# Designing a helical minibinder against 8-oxo-dGTP diphosphatase

The site on this 8-oxo-dGTP diphosphatase from Pseudomonadota posed a mixed chemical problem. Its strands offered leucines and a phenylalanine, interspersed with polar and charged groups, so a binder had to cover greasy side chains without stranding their polar neighbours.

Target sequence: MSKSKQSPVHVAVGVILDLDRRVLVSKRHIDSHQGGYWEFPGGKVEVGETVERALSREIKEELGLEILTAFPLQKITHEYHDKSVLLDVYLVASFTGEAMGLEGQAIKWQPLDSLAKSDFPAANAEIIKTLQLPEELTIMSDVSTLDK

Starting binder, 71 residues: MSPEAEAEFFFDNFGDDLELIFRYLNPPEIKALLEIYRRRAREAEAEGNTEEYQRLRQRYFRIMLRWLRSR

Computed backbone of the complex, before any changes:
């Protein structure tokens, strides 16, 4: 009854990896909603804007990076009390610039295997699970090597 | 042939063909191939070869993405 057919809030999310299996994350201000959590950079897709353009705009505004190539990684729907959010997650395959917290936020390059879901909002936990799957594949490939 | 030797052969001869990589290489060989891409990208960066660095970087992440999506 109260579930109106509104489009989910569409959020572009960037997974920005280096070649050393680290991911770029930023920390929300302690006084904001979910303050003190880490998050993957990104922001809302504006009316008339593609998700790719929103991603590029938000990453440049927040971090000063210019995205050269990004690929779709996953889509995550997360339900809140009175709305749903679509996280449209992209793997940023190449970029230029040096990451800086241009909005005053703390940033870091965090090793993938050290990501702790408890440090992130629940909606981001699925992203962490995806990024840590390569280590599970390494274990599975060791089993596959035994089959050869 | 070791995974490293097989990956080196593929890098030298078929590095641009994702279909062949995932058709013919097993996971240890794909992991070895990813390490070759990382090393060569770092070498290109150190030499100031920005075009080659970006090319190798894009291929590294395209291979990784395909692997992640196969889950």
């Amino acid at each position: 009854m109260s579930k109106s057919k509104q489009s989910p809030v569409h959020v572009a999310v960037g997974v920005i990896l280096d070649l050393d299996r680290r991911v770029l994350v930023s920390k929300r201000h302690i006084d904001s909603h979910q303050g003190g959590y880490w998050e993957f950079p990104g922001g809302k897709v504006e009316v008339g804007e593609t998700v790719e353009r929103a991603l590029s705009r938000e990453i440049k505004e927040e971090l000063g990076l210019e995205i050269l190539t990004a690929f779709p990684l996953q889509k995550i729907t997360h339900e809140y009390h009175d709305k749903s959010v679509l996280l449209d997650v992209y793997l940023v395959a190449s970029f230029t610039g040096e990451a800086m917290g241009l909005e005053g936020q703390a940033i870091k390059w965090q090793p993938l295997d050290s990501l702790a879901k408890s440090d992130f909002p629940a909606a981001n936990a699925e992203i962490i699970k995806t990024l840590q799957l390569p280590e599970e594949l390494t274990i599975m490939s060791d089993v596959s090597t035994l089959d050869k | 042939m070791s995974p490293e030797a097989e990956a080196e052969f593929f890098f030298d001869n078929f590095g641009d063909d994702l279909e062949l990589i995932f058709r013919y290489l097993n996971p240890p060989e794909i992991k070895a191939l990813l390490e070759i891409y990382r090393r060569r990208a770092r070498e290109a960066e150190a030499e100031g070869n920005t075009e080659e660095y970006q090319r190798l970087r894009q291929r590294y992440f395209r291979i990784m993405l395909r692997w992640l999506r196969s889950r």

The binder met this surface with its third and fourth helices. Every structure and outcome here was computed rather than measured, so the effects on binding are presumably sensible estimates and no more. Each round mutated the best binder so far, the incumbent, and was compared with it.

## Round 1: Arg38 to Tyr, Tyr53 to His, Arg69 to Lys

Binder Arg38 had hydrogen-bonded to the target's Leu19 backbone and formed a salt bridge with Asp20. Tyr53 grazed target Leu19, and Arg69 bonded to the target's Pro72 backbone. Predicted binding was far weaker, and the variant could not be placed reliably. Losing the Arg38 charge pair may have mattered, but no mutation was isolated.

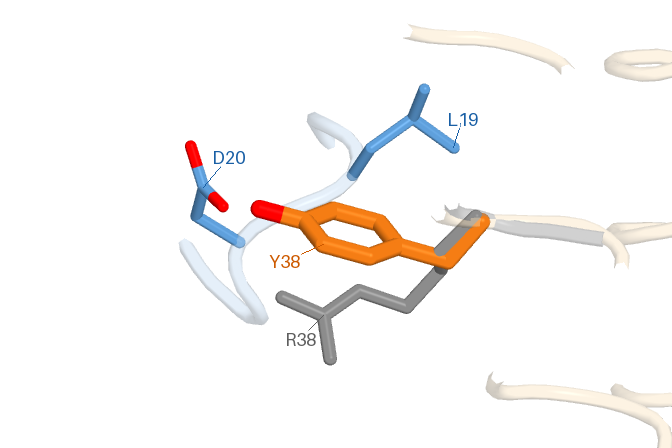
Arg38 to Tyr, overlaid on the earlier pose near target Leu19 and Asp20, with the old side chain gray, the new one orange and target residues blue. Dashes in these pictures mark polar contacts in a single prediction; a bond that most other predictions lack is treated as absent in the text.

## Round 2: Phe61 to Tyr

Phe61, on the fourth helix, had rested against target Leu17, Leu19, Leu91 and Ala93. The modelled interface deteriorated, leaving the binder's position uncertain. The added hydroxyl probably found neither room nor a partner in this nonpolar patch.

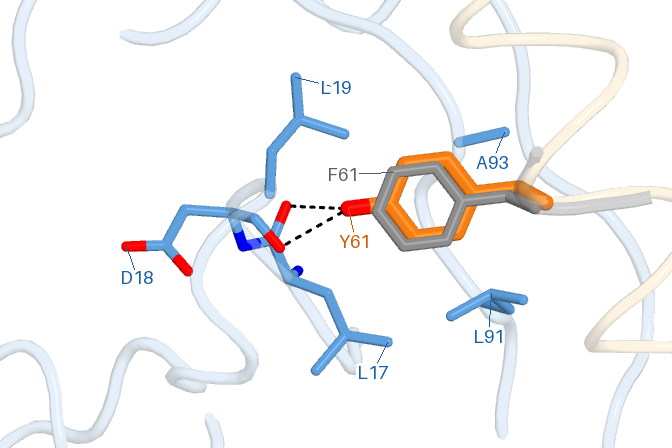
Phe61 to Tyr among target Leu17, Leu19, Leu91 and Ala93.

## Round 3: Trp67 to Val

Trp67, late in the fourth helix, had leaned on target Leu137. Predicted binding was essentially unchanged, and the starting design remained the incumbent. Valine made no lasting contact, while binder Arg42 gained a hydrogen bond to the target's Leu19 backbone. The large ring seemed dispensable.

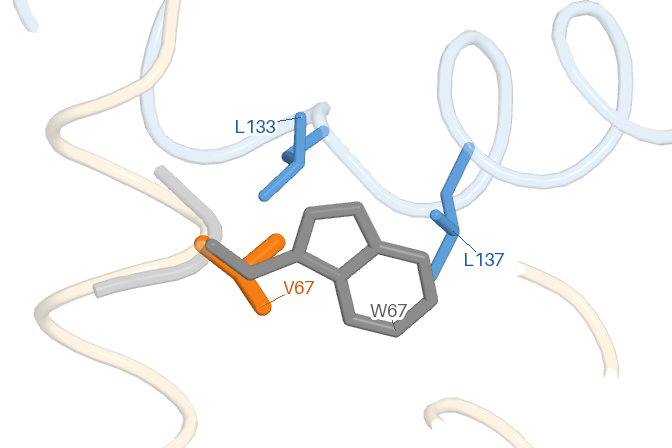
Trp67 to Val near target Leu133 and Leu137.

## Round 4: Gln54 to His

Gln54, early in the fourth helix, had touched the target's Leu68. The modelled interface improved, and this variant became the incumbent. Histidine kept that contact, perhaps covering the leucine better with its flat ring. Binder Arg42 again bonded to the target's Leu19 backbone, though that had brought no net gain in round 3.

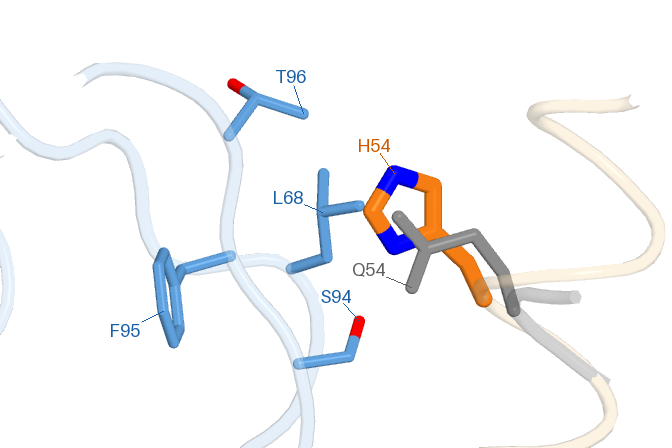
Gln54 to His beside target Leu68, Ser94, Phe95 and Thr96.

## Round 5: Arg69 to Gln

Near the binder's C-terminus, Arg69 had donated a hydrogen bond to the target's Pro72 backbone. Predicted binding was stronger, and the mutation was carried forward. The pose shifted, with glutamine only brushing target Pro72 and Leu73. That light contact did not explain the gain, which may have come from the repositioning.

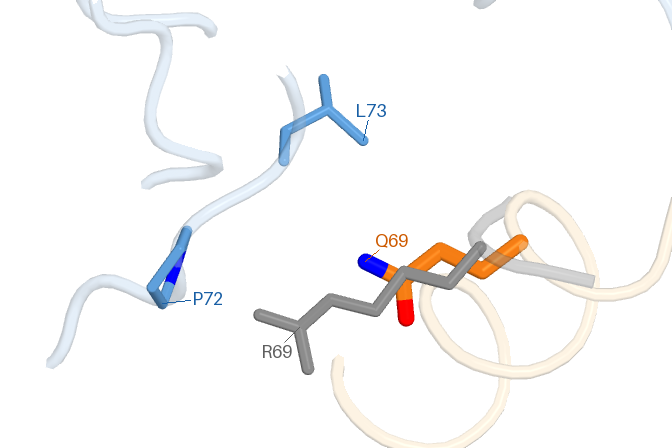
Arg69 to Gln near target Pro72 and Leu73, with the old binder overlaid on the new pose.

## Round 6: Pro28 to Glu

Pro28, in the third helix, had no persistent target partner. The modelled interface was about as good as before, and proline stayed. Glutamate also found no partner, consistent with a position outside the interface, although binder Gln69 now bonded to the target's Leu73 backbone.

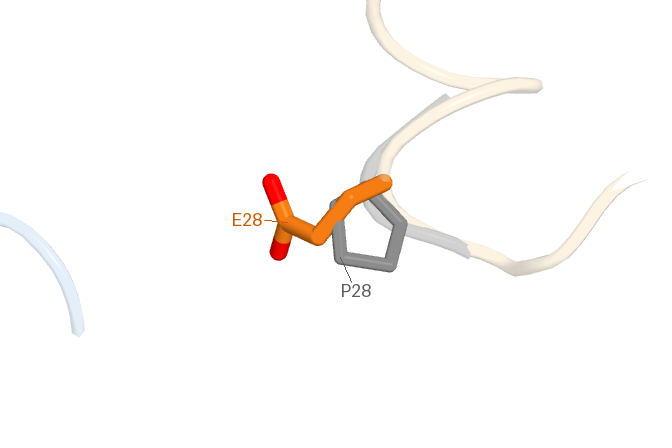
Pro28 to Glu, with no target residue close enough to draw.

## Round 7: Ala41 to Met, Phe61 to Gly, Trp67 to Arg

Ala41 had scarcely reached target Leu19, Phe61 covered the patch around target Leu17 and Leu91, and Trp67 by now only skimmed target Glu136. Together the mutations improved the modelled interface, and all were kept.

Met41 lay against Leu19, Arg67 touched target Leu133 and formed a salt bridge with Glu136, and Gly61 made only faint contacts. Binder Leu68 traded target Pro134 for Thr130 and Leu131, while binder Arg38 lost its backbone bond to Leu19 and Tyr60 its contact there. Removing the ring may have let the helix settle differently, but the credit could not be divided.

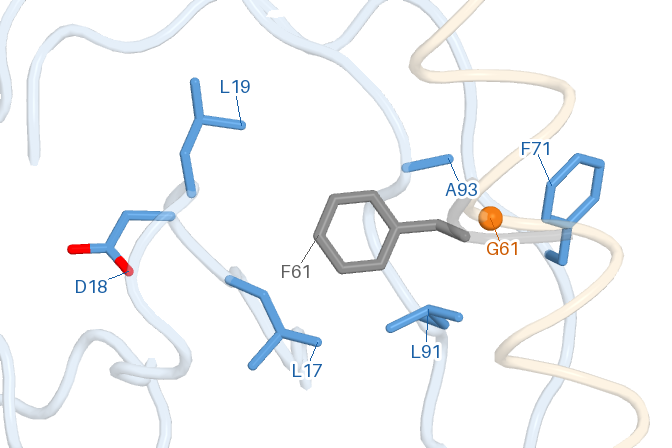
Phe61 to Gly facing target Leu17, Leu19, Phe71, Leu91 and Ala93.

## Round 8: Gly61 to Ile, Met64 to Leu, Leu65 to Val

Gly61 had sat lightly by target Phe71, Leu91 and Ala93, and Met64 by Leu17 and Leu91. Leu65 covered target Phe71, Leu73 and Leu91. Predicted binding weakened sharply.

Ile61 pressed on all of glycine's neighbours, while Leu64 and Val65 each met Leu91. Binder His54 lost target Leu68, and binder Arg57 lost Ser94 but bonded to the Val92 backbone. A branched side chain at 61 may have levered the helix out of place.

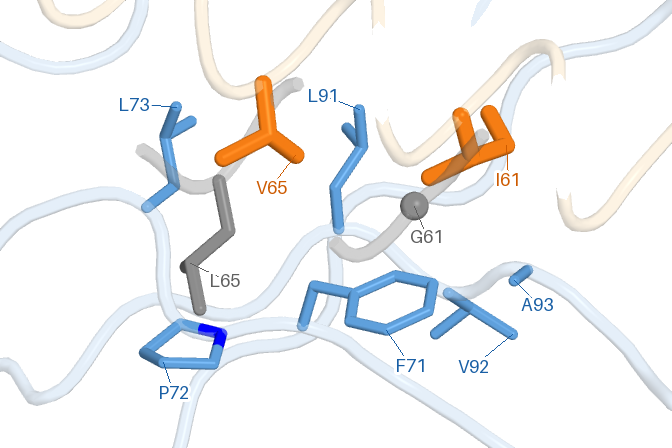
Leu65 to Val and Gly61 to Ile near target Phe71, Leu73, Leu91 and Ala93.

## Round 9: Arg57 to Met, Leu65 to Pro, Arg71 to Gln

Arg57 had bonded to the target's Leu17 and Ala93 backbones, Leu65 covered the patch around target Leu73, and the terminal Arg71 lay near the like charge of target Lys129. The modelled interface deteriorated severely, with no dependable pose. Methionine cannot donate arginine's hydrogen bonds, and proline disrupts helices, so either could have been responsible.

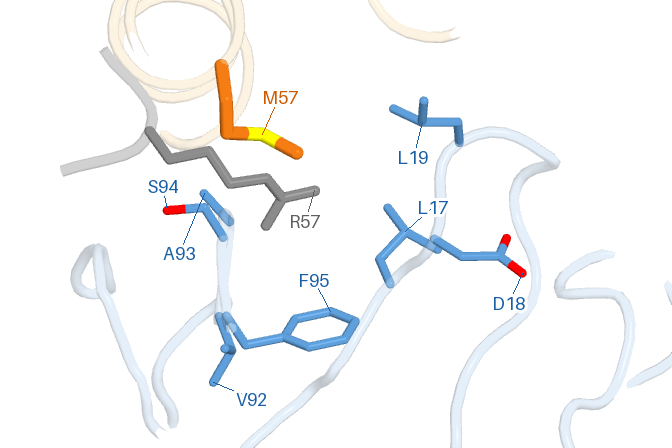
Arg57 to Met near target Leu17, Ala93 and Ser94.

## Round 10: Glu8 to Gln, Ala44 to Leu, Gln58 to Asp, Leu65 to Val

Glu8 and Ala44, in the first and third helices, had no regular target contacts. Gln58 touched target Thr69, and Leu65 spanned target Phe71, Leu73 and Leu91. Predicted binding was stronger, and the whole set entered the incumbent.

Asp58 hydrogen-bonded to target Thr69 and Ser94, Val65 retained Leu73 and Leu91, and Gln8 and Leu44 stayed clear of the target. A carboxylate suits hydroxyl partners, making Asp58 a plausible but unproven contributor.

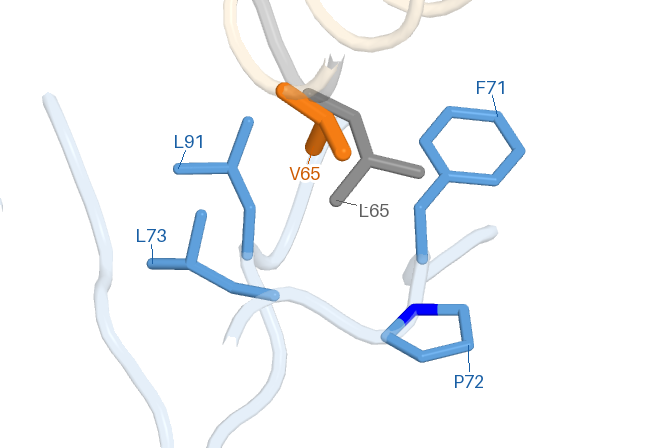
Leu65 to Val beside target Phe71, Leu73 and Leu91.

## Round 11: Met64 to Leu

Met64 had made only glancing contact with target Leu17 and Leu91. The modelled interface improved, and leucine was retained. It nestled against Leu91, probably fitting more snugly than flexible methionine. Binder Lys31 also engaged the target's Glu135 backbone and Glu136, and Arg67 paired with Glu135. With Leu64 and Val65 both accepted, Ile61 became the likeliest cause of the loss in round 8.

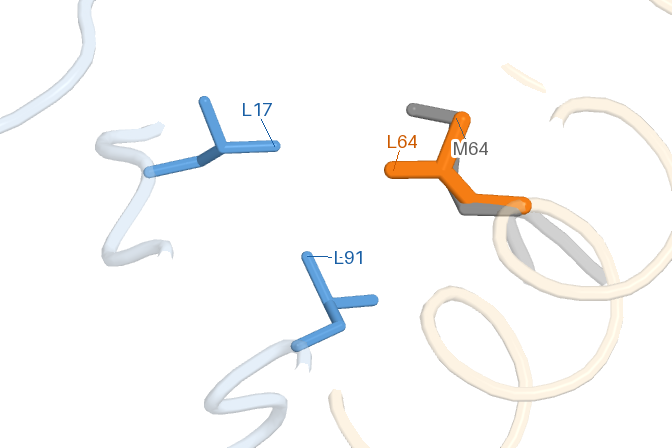
Met64 to Leu near target Leu17 and Leu91.

## Round 12: Lys31 to Asp, Arg42 to His, Gly61 to Glu

Lys31 had reached target Glu135 and Glu136. Arg42 bonded to the target's Leu19 backbone and paired with Asp20, while Gly61 faced the nonpolar strands. Predicted binding was much weaker, and no trustworthy pose emerged. Each change looked costly: an acid beside acids, a probably broken salt bridge, and a charge against a greasy surface.

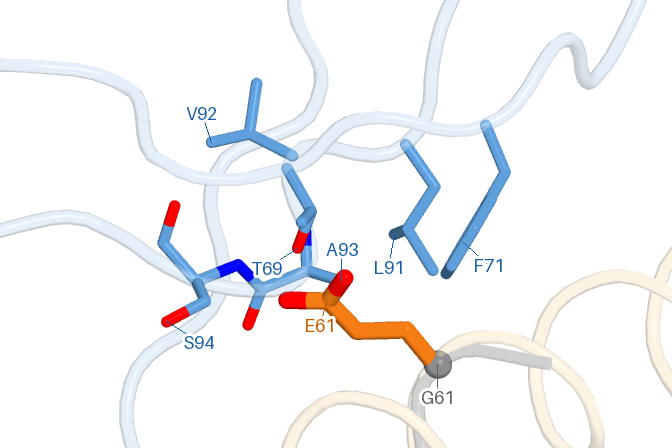
Gly61 to Glu, overlaid on the earlier pose near target Phe71, Leu91 and Ala93.

## Round 13: Asp58 to Leu, Arg62 to Phe, Leu68 to Asn

Asp58 had hydrogen-bonded to target Thr69, and Arg62 lay on target Phe71. The binder's Leu68 sat among target Leu73, Thr130, Leu131 and Leu133. The modelled interface deteriorated greatly, and the placement became unreliable. Leu58 could not keep the hydrogen bond, and polar Asn68 probably suited the leucine cluster poorly, though the individual effects remained unknown.

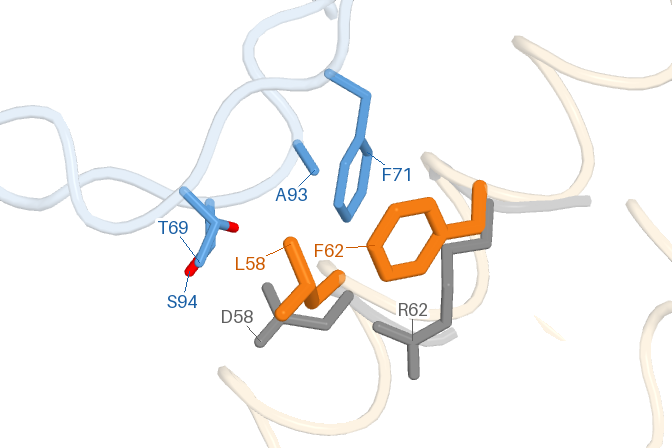
Asp58 to Leu and Arg62 to Phe, overlaid on the earlier pose near target Thr69, Phe71 and Ser94.

## Round 14: Leu64 to Asp

Leu64 had been in nonpolar contact with target Leu91. Predicted binding was weaker. Aspartate formed a salt bridge with target Arg21 instead, and binder Tyr60 bonded to that arginine too. However, binder Arg67 came near Arg21's like charge and left Leu133, and Lys31 exchanged its earlier contacts for a salt bridge with target Glu135. The new charge pairs apparently did not repay the lost packing.

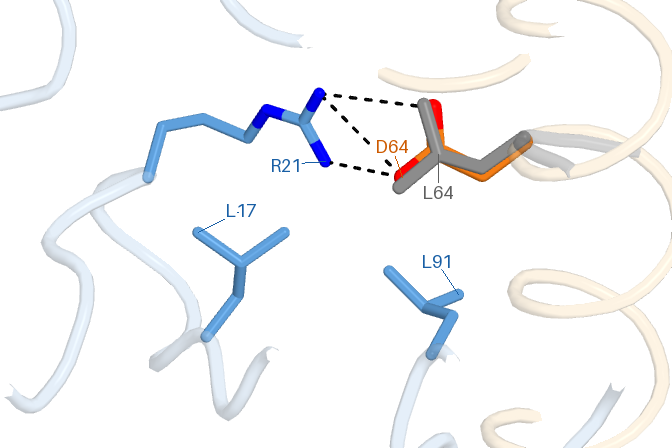
Leu64 to Asp near target Leu17, Arg21 and Leu91.

## Round 15: Val65 to Thr

Val65 had rested on target Leu91 in the incumbent. Predicted binding held roughly level, so valine stayed. Threonine touched target Phe71 and Leu73 instead, and binder Arg71 lost target Leu133. Its valine-like shape probably made the hydroxyl tolerable.

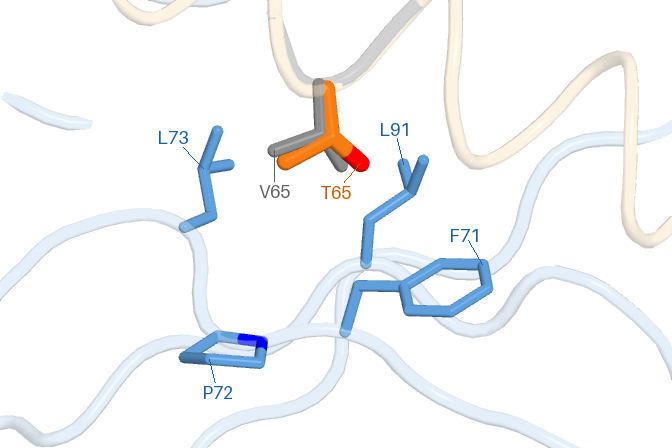
Val65 to Thr among target Phe71, Leu73 and Leu91.

## Round 16: Met41 to Leu

Met41 had extended from the third helix onto target Leu19. The modelled interface deteriorated. Leucine still touched Leu19, but binder Lys31 lost target Glu136. The contacts did not clearly explain the result, although methionine's longer, unbranched chain may have fitted better.

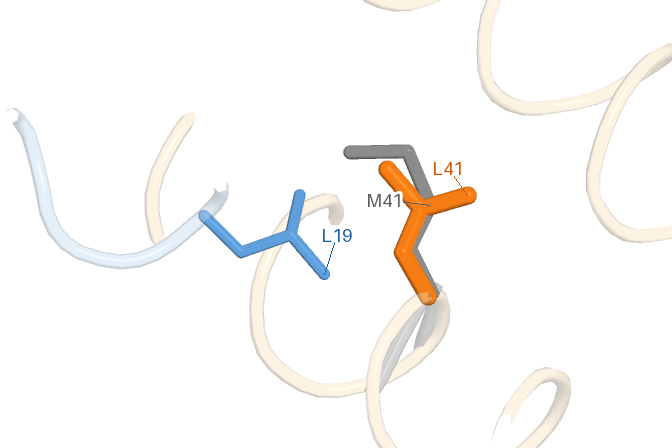
Met41 to Leu beside target Leu19.

## Round 17: Lys31 to Tyr

Lys31, on the third helix, had bonded to the target's Glu135 backbone and lain along Glu135 and Glu136. Predicted binding fell steeply, and the pose was left unresolved. A bulky neutral ring presumably could not replace a flexible positive chain at this acidic spot.

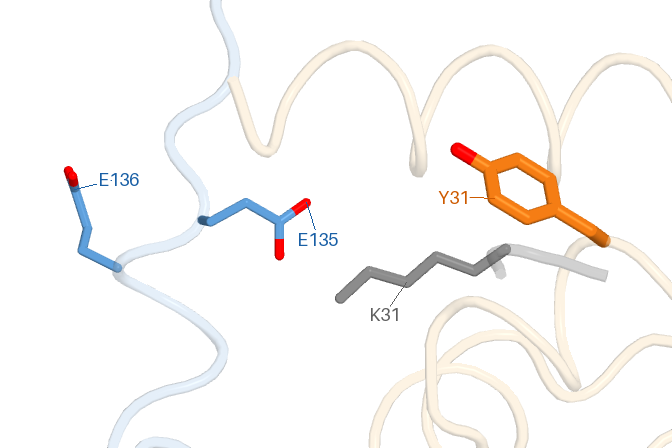
Lys31 to Tyr near target Glu135 and Glu136.

## Round 18: Arg71 to Glu

The binder's last residue, Arg71, had bonded to the backbones of target Lys129, Thr130 and Gln132 and touched Thr130 and Leu133. The modelled interface neither improved nor deteriorated appreciably, and arginine remained. Glutamate met target Pro134, close to the like charge of Glu135. Bonds made by a mobile chain end may have been worth little.

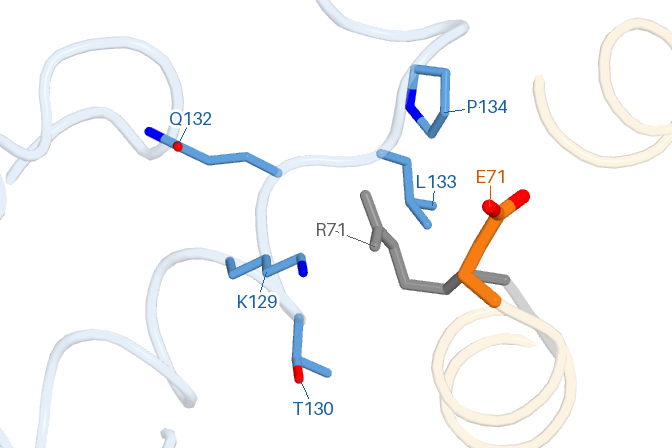
Arg71 to Glu near target Lys129, Thr130, Gln132 and Pro134.

## Round 19: Arg57 to Gln

Arg57 had bridged the target's Leu17 and Ala93 backbones and touched Ala93 and Ser94. Predicted binding was far weaker. Glutamine kept only Ser94, while binder Asp58 lost target Thr69 and Lys31 lost target Glu136. Arginine's reach and multiple donors seemed to anchor the helix, which also fitted the loss in round 9.

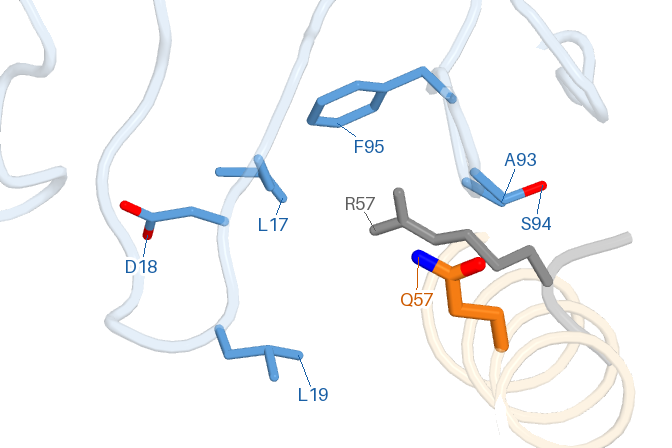
Arg57 to Gln near target Leu17, Ala93 and Ser94.

## The final design

The best design was the incumbent from round 11, combining the mutations of rounds 4, 5, 7, 10 and 11. Its interface was modelled with confidence, and its predicted binding was far stronger than the starting design's.

Final sequence: MSPEAEAQFFFDNFGDDLELIFRYLNPPEIKALLEIYRRRMRELEAEGNTEEYHRLRDRYGRILVRRLQSR

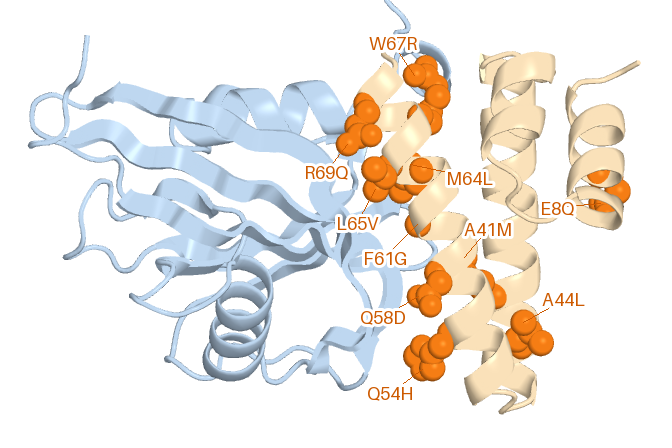
The final complex, with the target pale blue, the binder pale orange and the side chains that differ from the start as orange spheres.

## What this target wants

The predictions favored long, positive side chains at two binder positions: Arg57, bonding to the target's Leu17 and Ala93 backbones, and Lys31, beside target Glu135 and Glu136. Between these, they favored nonpolar cover, with Leu64 and a compact Val65 or Thr65 over the target's Leu91 and Leu73 patch, and Met41 on target Leu19. His54 against target Leu68 and Gln69 by the target's Pro72 and Leu73 backbone each helped the modelled interface.

Support was less direct for residues changed only in groups: Arg42 by target Asp20, Asp58 by Thr69, Arg67 by Glu135 and the binder's Leu68 in the target's leucine cluster. Position 61 accommodated phenylalanine at first and glycine later, whereas designs with tyrosine, isoleucine or glutamate there fared worse. Positions 28 and 71 tolerated glutamate.

The predictions argued against shortening Arg57, giving up the charge of Lys31, or trading the nonpolar contact at 64 for a salt bridge.